The target is thioredoxin from a bacterium of the Patescibacteria group.

Target sequence, possibly a single domain of the protein: MSLAVTSSNFSQEVLEFSGYVLVDFWANWCGPCQMLTPVIEEIEKENKVKVVKVDIDKDSQLAQKYNVNSIPTVLIFKNGQLQKNIIGFHSKQEYLSSISST

Starting nanobody, numbered sequentially along the chain: QVQLVESGGGLVRPGGSLRLSCAASGSSDIIDIMGWYRQAPGKQRELVARIFYYGETEYADSVKGRFTISRDNAKNAVYLQMNSLKPEDTAVYYCNAVVDGDPLRFYWGQGTQVTVSS

Modelled complex:
């Protein structure tokens, strides 16, 4: 299971990380979010990107800060800078191409 | 495309009651979840209560037994009956709707002020 992140550790795990971080905003009542979980886990296993998950029911502050108004939403950071905002369910290849293109 | 309009806020004394209403317009899709969040000055916005399309409810611990959420699916409306109000309930109350789909989309009202003061 990917690392769970809240506003309390987001800076350490995402903003201060050197490299790519894929931030998956989700909730347990979100069907497409559940379908995305195995895709995100496959991406994590390739060891090319750090993956973290934000449960919007446990911490709404991050969703507000990044203007996340729909789920699933994946934010891609590089060296602490937001690069991409990917909304809705997508294939593994679509996420990986977003990482390599930046 | 979904617009949420809140009403029913105001000033009440401790122990009083208010009923908040919110109506959604502009959606042809099912609104899976409707609910209320609140934000007091200097605090984070927090869930107060939500109700799913078929009637399942969830409440914050701080309001259980005092607040009751209900919805009218035909009107796309949600209501919050707030009883036994306390000064700690003072906040801007925001209506929230979650429209089913991929992605699930959230919509927020502009908020209605609730002030509980003697």
């Amino acid at each position: 299971m990917s690392l769970a992140v809240t506003s309390s550790n987001f800076s350490q795990e995402v903003l201060e990380f050197s490299g790519y971080v894929l931030v998956d905003f989700w909730a347990n009542w979100c069907g497409p979010c559940q379908m995305l979980t195995p895709v995100i886990e496959e991406i994590e296993k390739e060891n090319k990107v750090k993956v973290v998950k934000v449960d919007i029911d446990k911490d709404s502050q991050l969703a507000q800060k990044y203007n996340v108004n729909s789920i699933p939403t994946v934010l891609i950071f590089k060296n602490g800078q937001l690069q991409k905002n990917i909304i809705g369910f997508h294939s593994k290849q679509e996420y990986l191409s977003s990482i390599s293109s930046t | 495309q979904v617009q949420l309009v809140e009403s029913g806020g105001g000033l009440v004394r401790p122990g009083g009651s208010l009923r908040l209403s919110c109506a959604a317009s502009g959606s042809s899709d099912i609104i899976d979840i409707m609910g209320w969040y609140r934000q007091a000055p200097g605090k984070q916005r927090e869930l107060v209560a939500r109700i799913f399309y078929y009637g399942e409810t969830e409440y914050a611990d701080s309001v259980k037994g005092r607040f009751t959420i209900s919805r009218d699916n035909a009107k796309n409306a949600v209501y919050l009956q707030m009883n036994s109000l306390k000064p700690e309930d003072t906040a801007v109350y925001y209506c929230n709707a979650v429209v089913d789909g991929d992605p699930l989309r959230f919509y927020w009202g502009q908020g209605t002020q609730v002030t509980v003061s003697s």

All structures and binding outcomes here are computed predictions, and none has been tested by experiment.

## Mutant 1

Q: In the binder's CDR3, V98 rests against target W29, L104 against target W29, C30 and P32, and R105 against target S70. What do V98I, L104I and R105Y do together?

A: Predicted affinity falls sharply, and the starting design remains the running best. The new side chains keep the same partners, and I104 retains a backbone hydrogen bond to target I71. In the framework, Y37 gains a hydrogen bond to target D57, but Q44 and R45 let go of target Q61 and S60. The binder may sit differently, though no single substitution can be blamed.

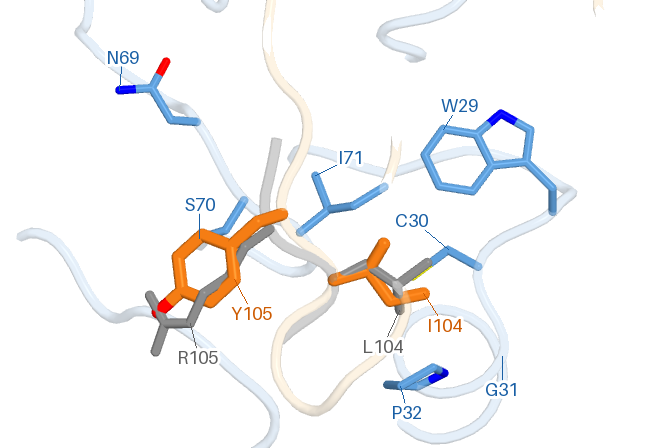
L104I and R105Y near target W29, C30, P32 and S70, with old side chains in gray, new ones in orange and target residues in blue. Only one of the repeated predictions is pictured each time, with dashes for its possible hydrogen bonds; the text counts only contacts that most of the models share.

## Mutant 2

Q: Binder I33, in CDR1, lies against target W29. How does I33Y fare?

A: It is predicted to diminish binding greatly, and the mutant has no reliable docked position. A tyrosine ring may be too bulky for the space isoleucine fills beside the tryptophan. I33 stays.

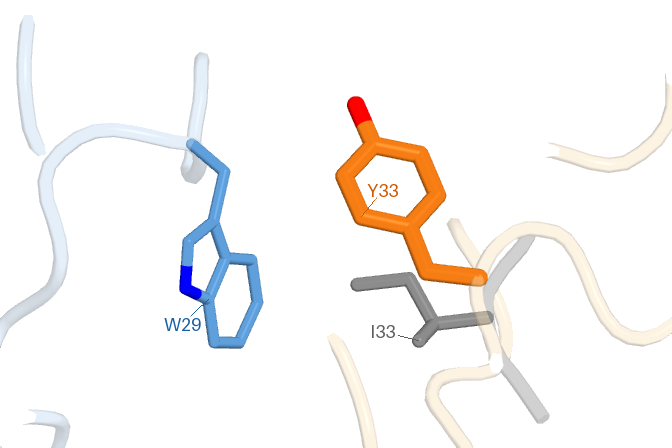
I33Y beside target W29.

## Mutant 3

Q: Binder D32, in CDR1, has no stable partner. D102, in CDR3, touches target P32 and F89 and hydrogen-bonds to the F89 backbone, while L104 covers target W29, C30 and P32. What follows from D32Y, D102N and L104F?

A: The predicted effect is positive, and this mutant becomes the running best. Y32 now reaches target W29, N102 keeps the aspartate's contacts and adds target G88, and F104 preserves those of the leucine. Binder R45 loses its hydrogen bond to target S60. Adding rings and removing charges plausibly suits this largely nonpolar patch, but the three substitutions share the credit.

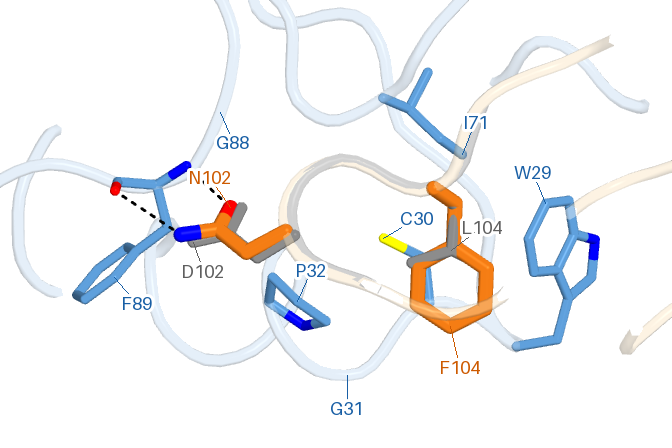
L104F and D102N with target W29, C30, P32, G88 and F89.

## Mutant 4

Q: Binder Y32 touches target W29, N102 meets target P32, G88 and F89, and F104 covers target W29, C30 and P32. What happens with Y32S, N102G and F104S?

A: Predicted affinity drops steeply, so the running best stands. S32 and G102 make no lasting contact, and S104 keeps only the backbone hydrogen bond to target I71. Binder F106 also leaves target W29. New contacts form elsewhere, including binder Y37 with target D57, but such small residues probably leave too much of the nonpolar patch uncovered.

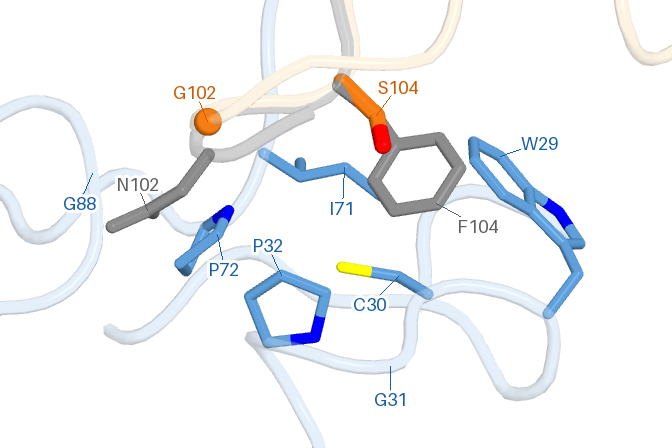
F104S and N102G with target W29, C30, P32, I71 and G88.

## Mutant 5

Q: Binder I33, V98 and F104 all contact target W29, and F104 also meets target C30 and P32. What is the effect of I33R, V98I and F104Y?

A: The set is predicted to diminish binding and is not kept. R33 trades W29 for a salt bridge with target D57, I98 stays on W29, and Y104 loses P32. Binder F52, in CDR2, also slips off W29, and N102 loses target G88 and its hydrogen bond to target F89. The new salt bridge apparently cannot make up for these losses.

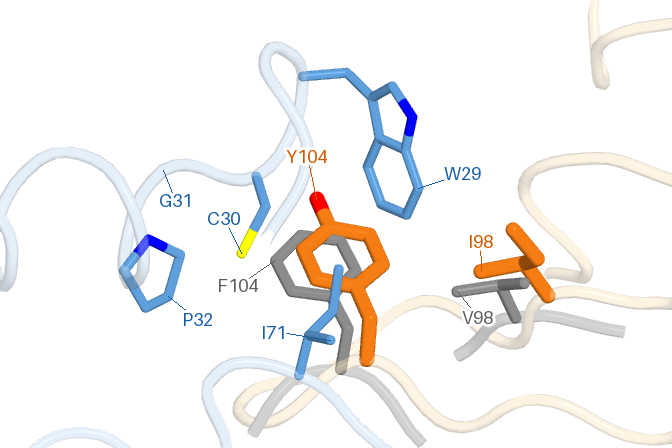
F104Y and V98I near target W29, C30, P32 and I71.

## Mutant 6

Q: Binder F52 leans on target W29 from CDR2. What does F52S do alone?

A: The predicted effect is negative, and F52 is retained. Serine makes no consistent contact with the target. Binder Y32 also loses W29, and N102 loses target P32, although R45 regains its hydrogen bond to target S60. The phenyl ring likely both covers the tryptophan and helps position nearby binder residues.

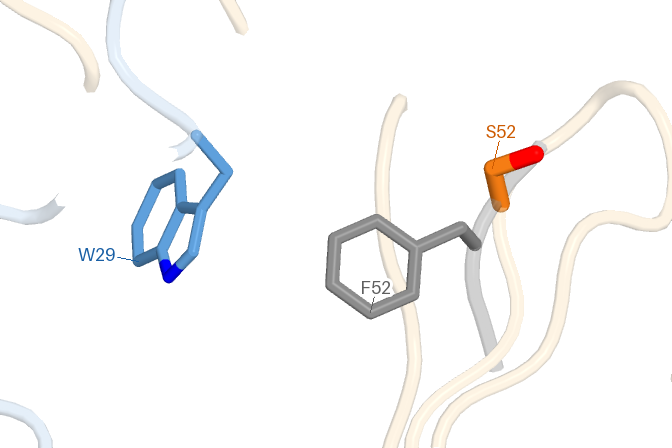
F52S beside target W29.

## Mutant 7

Q: Binder Y32 and I33 contact target W29, while P103, in CDR3, nestles against target S70, I71, I87 and G88. How does the binder respond to Y32G, I33F and P103I?

A: Predicted affinity falls a long way, and the running best is unchanged. No dependable complex emerges, so new contacts cannot be read. The result echoes I33Y, again suggesting that position 33 has no room for a ring. Losing the tyrosine or the loop-stiffening proline could also contribute.

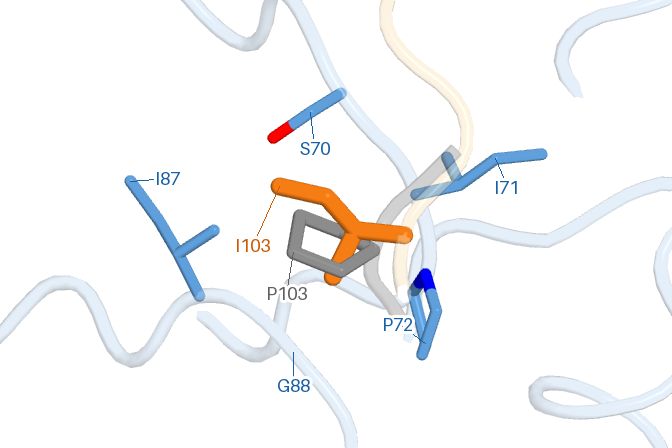
P103I with target S70, I71, P72, I87 and G88.

## Mutant 8

Q: Binder F52 rests on target W29. In CDR3, G101 only grazes target P32, and R105 brushes target N69 and S70. What comes of F52W, G101S and R105K?

A: The predicted effect is strongly negative, and none is adopted. W52 makes only faint contact with W29, S101 has no regular partner, and K105 behaves much like the arginine. Binder N102 loses target P32 and G88, and Q44 loses its hydrogen bond to target Q61. The larger ring may fit poorly, or the loop may need glycine's flexibility, but this mutant cannot separate those possibilities.

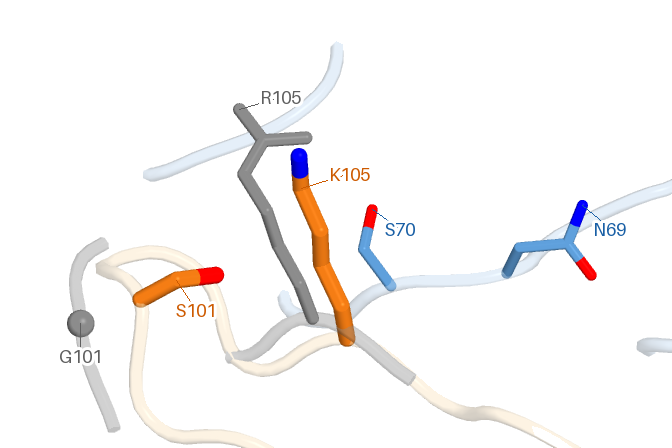
R105K and G101S, with target N69 and S70.

## Mutant 9

Q: Binder I33 and F52 touch target W29. F106, in CDR3, contacts target W29, I56, N69 and I71 and forms a backbone hydrogen bond with N69. What do I33K, F52Y and F106L do?

A: Predicted affinity is about level, and the running best stays. K33 still lies on W29, presumably through its slender hydrocarbon stem, while Y52 scarcely reaches it. L106 keeps the backbone bond and touches target N69 and S70, but gives up the nonpolar partners. New hydrogen bonds, from binder Y32 to the target W29 backbone and from R45 to target S60, may offset the lost packing.

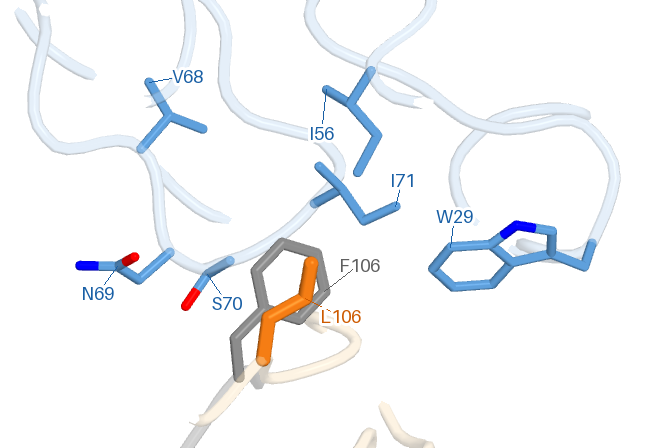
F106L with target W29, I56, N69, S70 and I71.

## Mutant 10

Q: Binder Y32 contacts target W29, N102 hydrogen-bonds to the target F89 backbone, and P103 sits against target S70, I71, I87 and G88. What results from Y32L, N102M and P103M?

A: They are predicted to diminish binding and are dropped. L32 still touches W29, but M102 has no settled contact, and M103 keeps only S70 and I87. Binder F104 loses target P32, and F106 loses W29. Methionine cannot reproduce asparagine's hydrogen bond or proline's rigidity, so the loop probably fits less snugly.

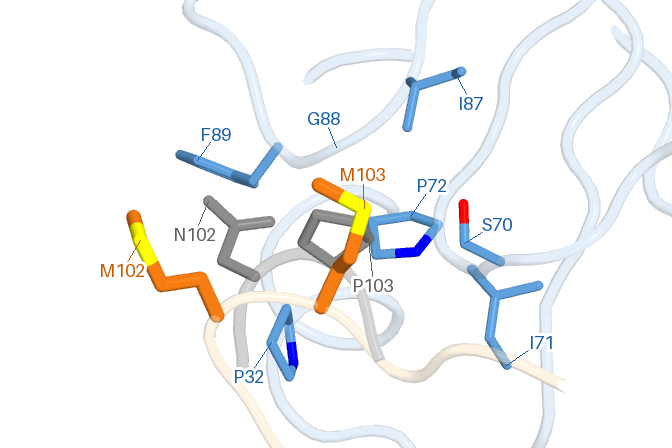
P103M and N102M with target P32, S70, I71, I87, G88 and F89.

## Mutant 11

Q: Binder D100, in CDR3, has no persistent contact with the target. What does the charge reversal D100R do?

A: It is predicted to boost binding, and the mutant becomes the running best. R100 has no persistent contact either, so contacts do not explain the gain. Longer-range electrostatics or an effect on loop shape may be responsible.

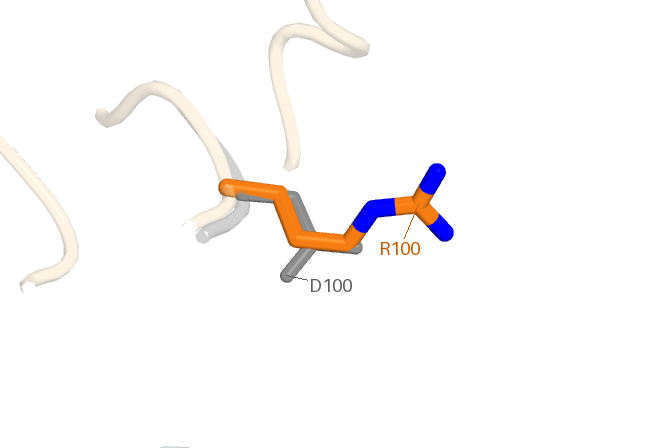
D100R, with no target residue close enough to be drawn.

## Mutant 12

Q: Binder F52 still rests on target W29. How does F52M compare?

A: Predicted affinity falls, and F52 stays. Methionine is nonpolar but only skims W29. Taken with F52S, this suggests that the site favors the flat shape and size of a phenyl ring, beyond hydrophobicity alone.

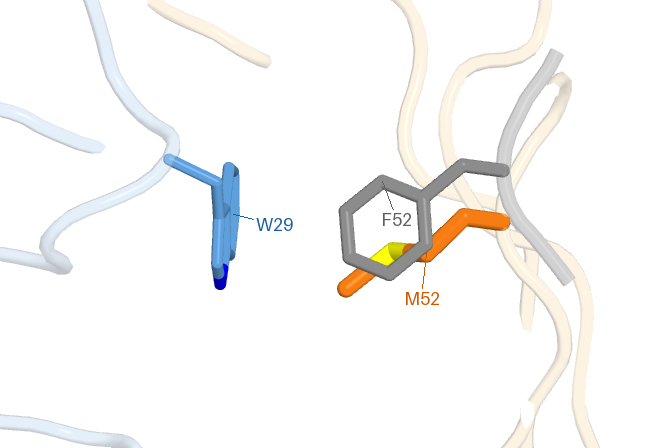
F52M beside target W29.

## Mutant 13

Q: Binder Y32, F104 and F106 all meet target W29. F104 also touches target C30 and P32, and F106 reaches target I56, N69 and I71. What happens with Y32A, F104K and F106I?

A: The predicted effect is severely negative, leaving the running best in place. The mutant finds no trustworthy binding position. Removing these rings together while placing a charge against a nonpolar patch is a likely cause, though their separate effects are unknown.

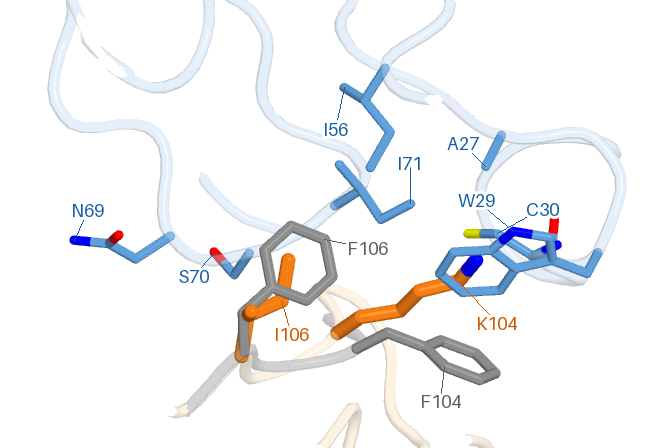
F104K and F106I laid onto the pose of the running best, with target W29, C30, I56, N69 and I71.

## Mutant 14

Q: Binder D29, in CDR1, makes no stable contact with the target. What is the effect of D29G?

A: Predicted affinity is essentially unchanged, so the substitution is not taken up here. G29 also stays clear of the target, consistent with a position outside the interface.

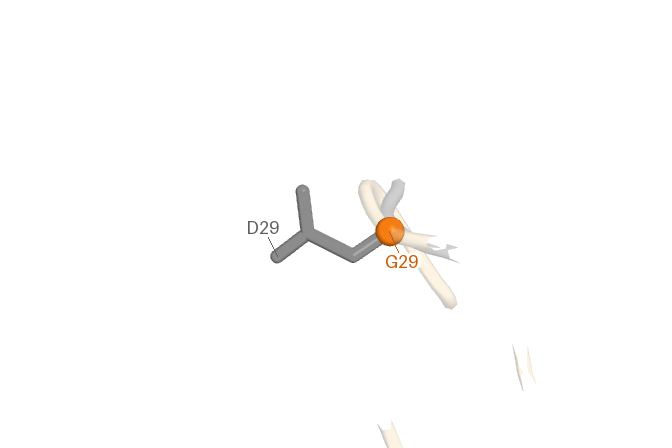
D29G, with no target residue near enough to show.

## Mutant 15

Q: Binder Y53 follows F52 in CDR2 and has no regular target partner. What does Y53I do?

A: The predicted effect is neutral, and the running best holds. I53 finds no partner either, so this ring seems to matter much less than its neighbor.

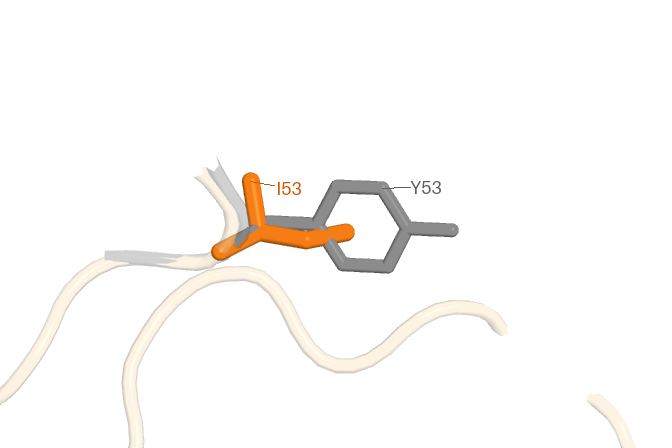
Y53I, with no target residue within drawing range.

## Mutant 16

Q: Binder D29, Y53 and E58, the last also in CDR2, all lack lasting target contacts. What do D29G, Y53I and E58D do together?

A: Predicted affinity rises, and all three are carried forward. None of the new residues engages the target steadily, so contacts offer no explanation. D29G and Y53I are each neutral alone, which points to E58D or to the combination, but E58D is never tried by itself.

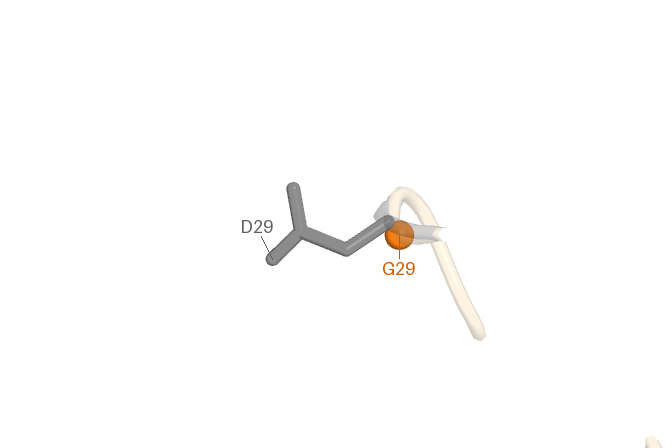
D29G, with no target residue close enough to appear.

## The best design and what the target favors

Mutant 16 is the best overall, with a confidently modelled interface and a large predicted gain in binding over the start. It carries D29G, D32Y, Y53I, E58D, D100R, D102N and L104F.

Final sequence: QVQLVESGGGLVRPGGSLRLSCAASGSSGIIYIMGWYRQAPGKQRELVARIFIYGETDYADSVKGRFTISRDNAKNAVYLQMNSLKPEDTAVYYCNAVVRGNPFRFYWGQGTQVTVSS

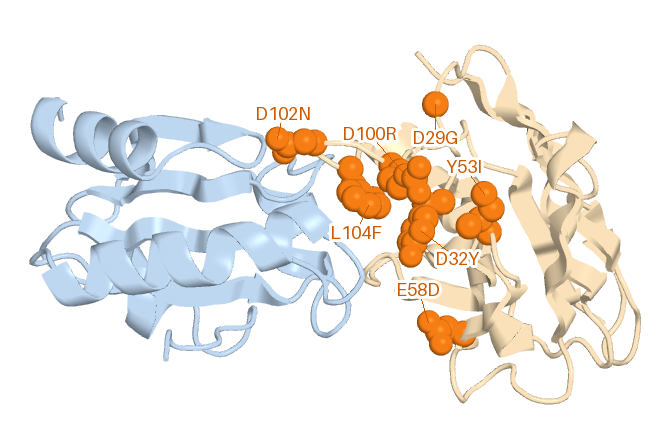
The whole final complex, with the target in pale blue, the binder in pale orange and side chains that differ from the start as orange spheres.

The predictions favor nonpolar packing around target W29, supplied by binder Y32, I33, F52, V98, F104 and F106. Position 52 does best with phenylalanine, as serine and methionine each lower predicted affinity. Position 33 suits isoleucine and may tolerate lysine. Rings at 32 and 104 are supported only as part of a combined change, and leucine can replace F106 in one combination without a clear cost.

CDR3 also grips the target backbone. Binder residues 104 and 106 form main-chain hydrogen bonds with target I71 and N69, the small polar side chain of N102 bonds to the F89 backbone, and P103 fits against target S70, I71, I87 and G88. Around this core, binder R50 forms a salt bridge with target D57, and framework residues Q44 and R45 meet target Q61 and Q64. Away from direct contact, the predictions favor arginine over aspartate at binder position 100.

The predictions argue against a ring at binder position 33, against stripping several large side chains from the W29 patch, and against giving up packing there for a salt bridge. Combinations that replace P103, or put glycine or methionine at 102, also fare poorly, so the safer choice is to preserve the shape and hydrogen bonds of the CDR3 tip.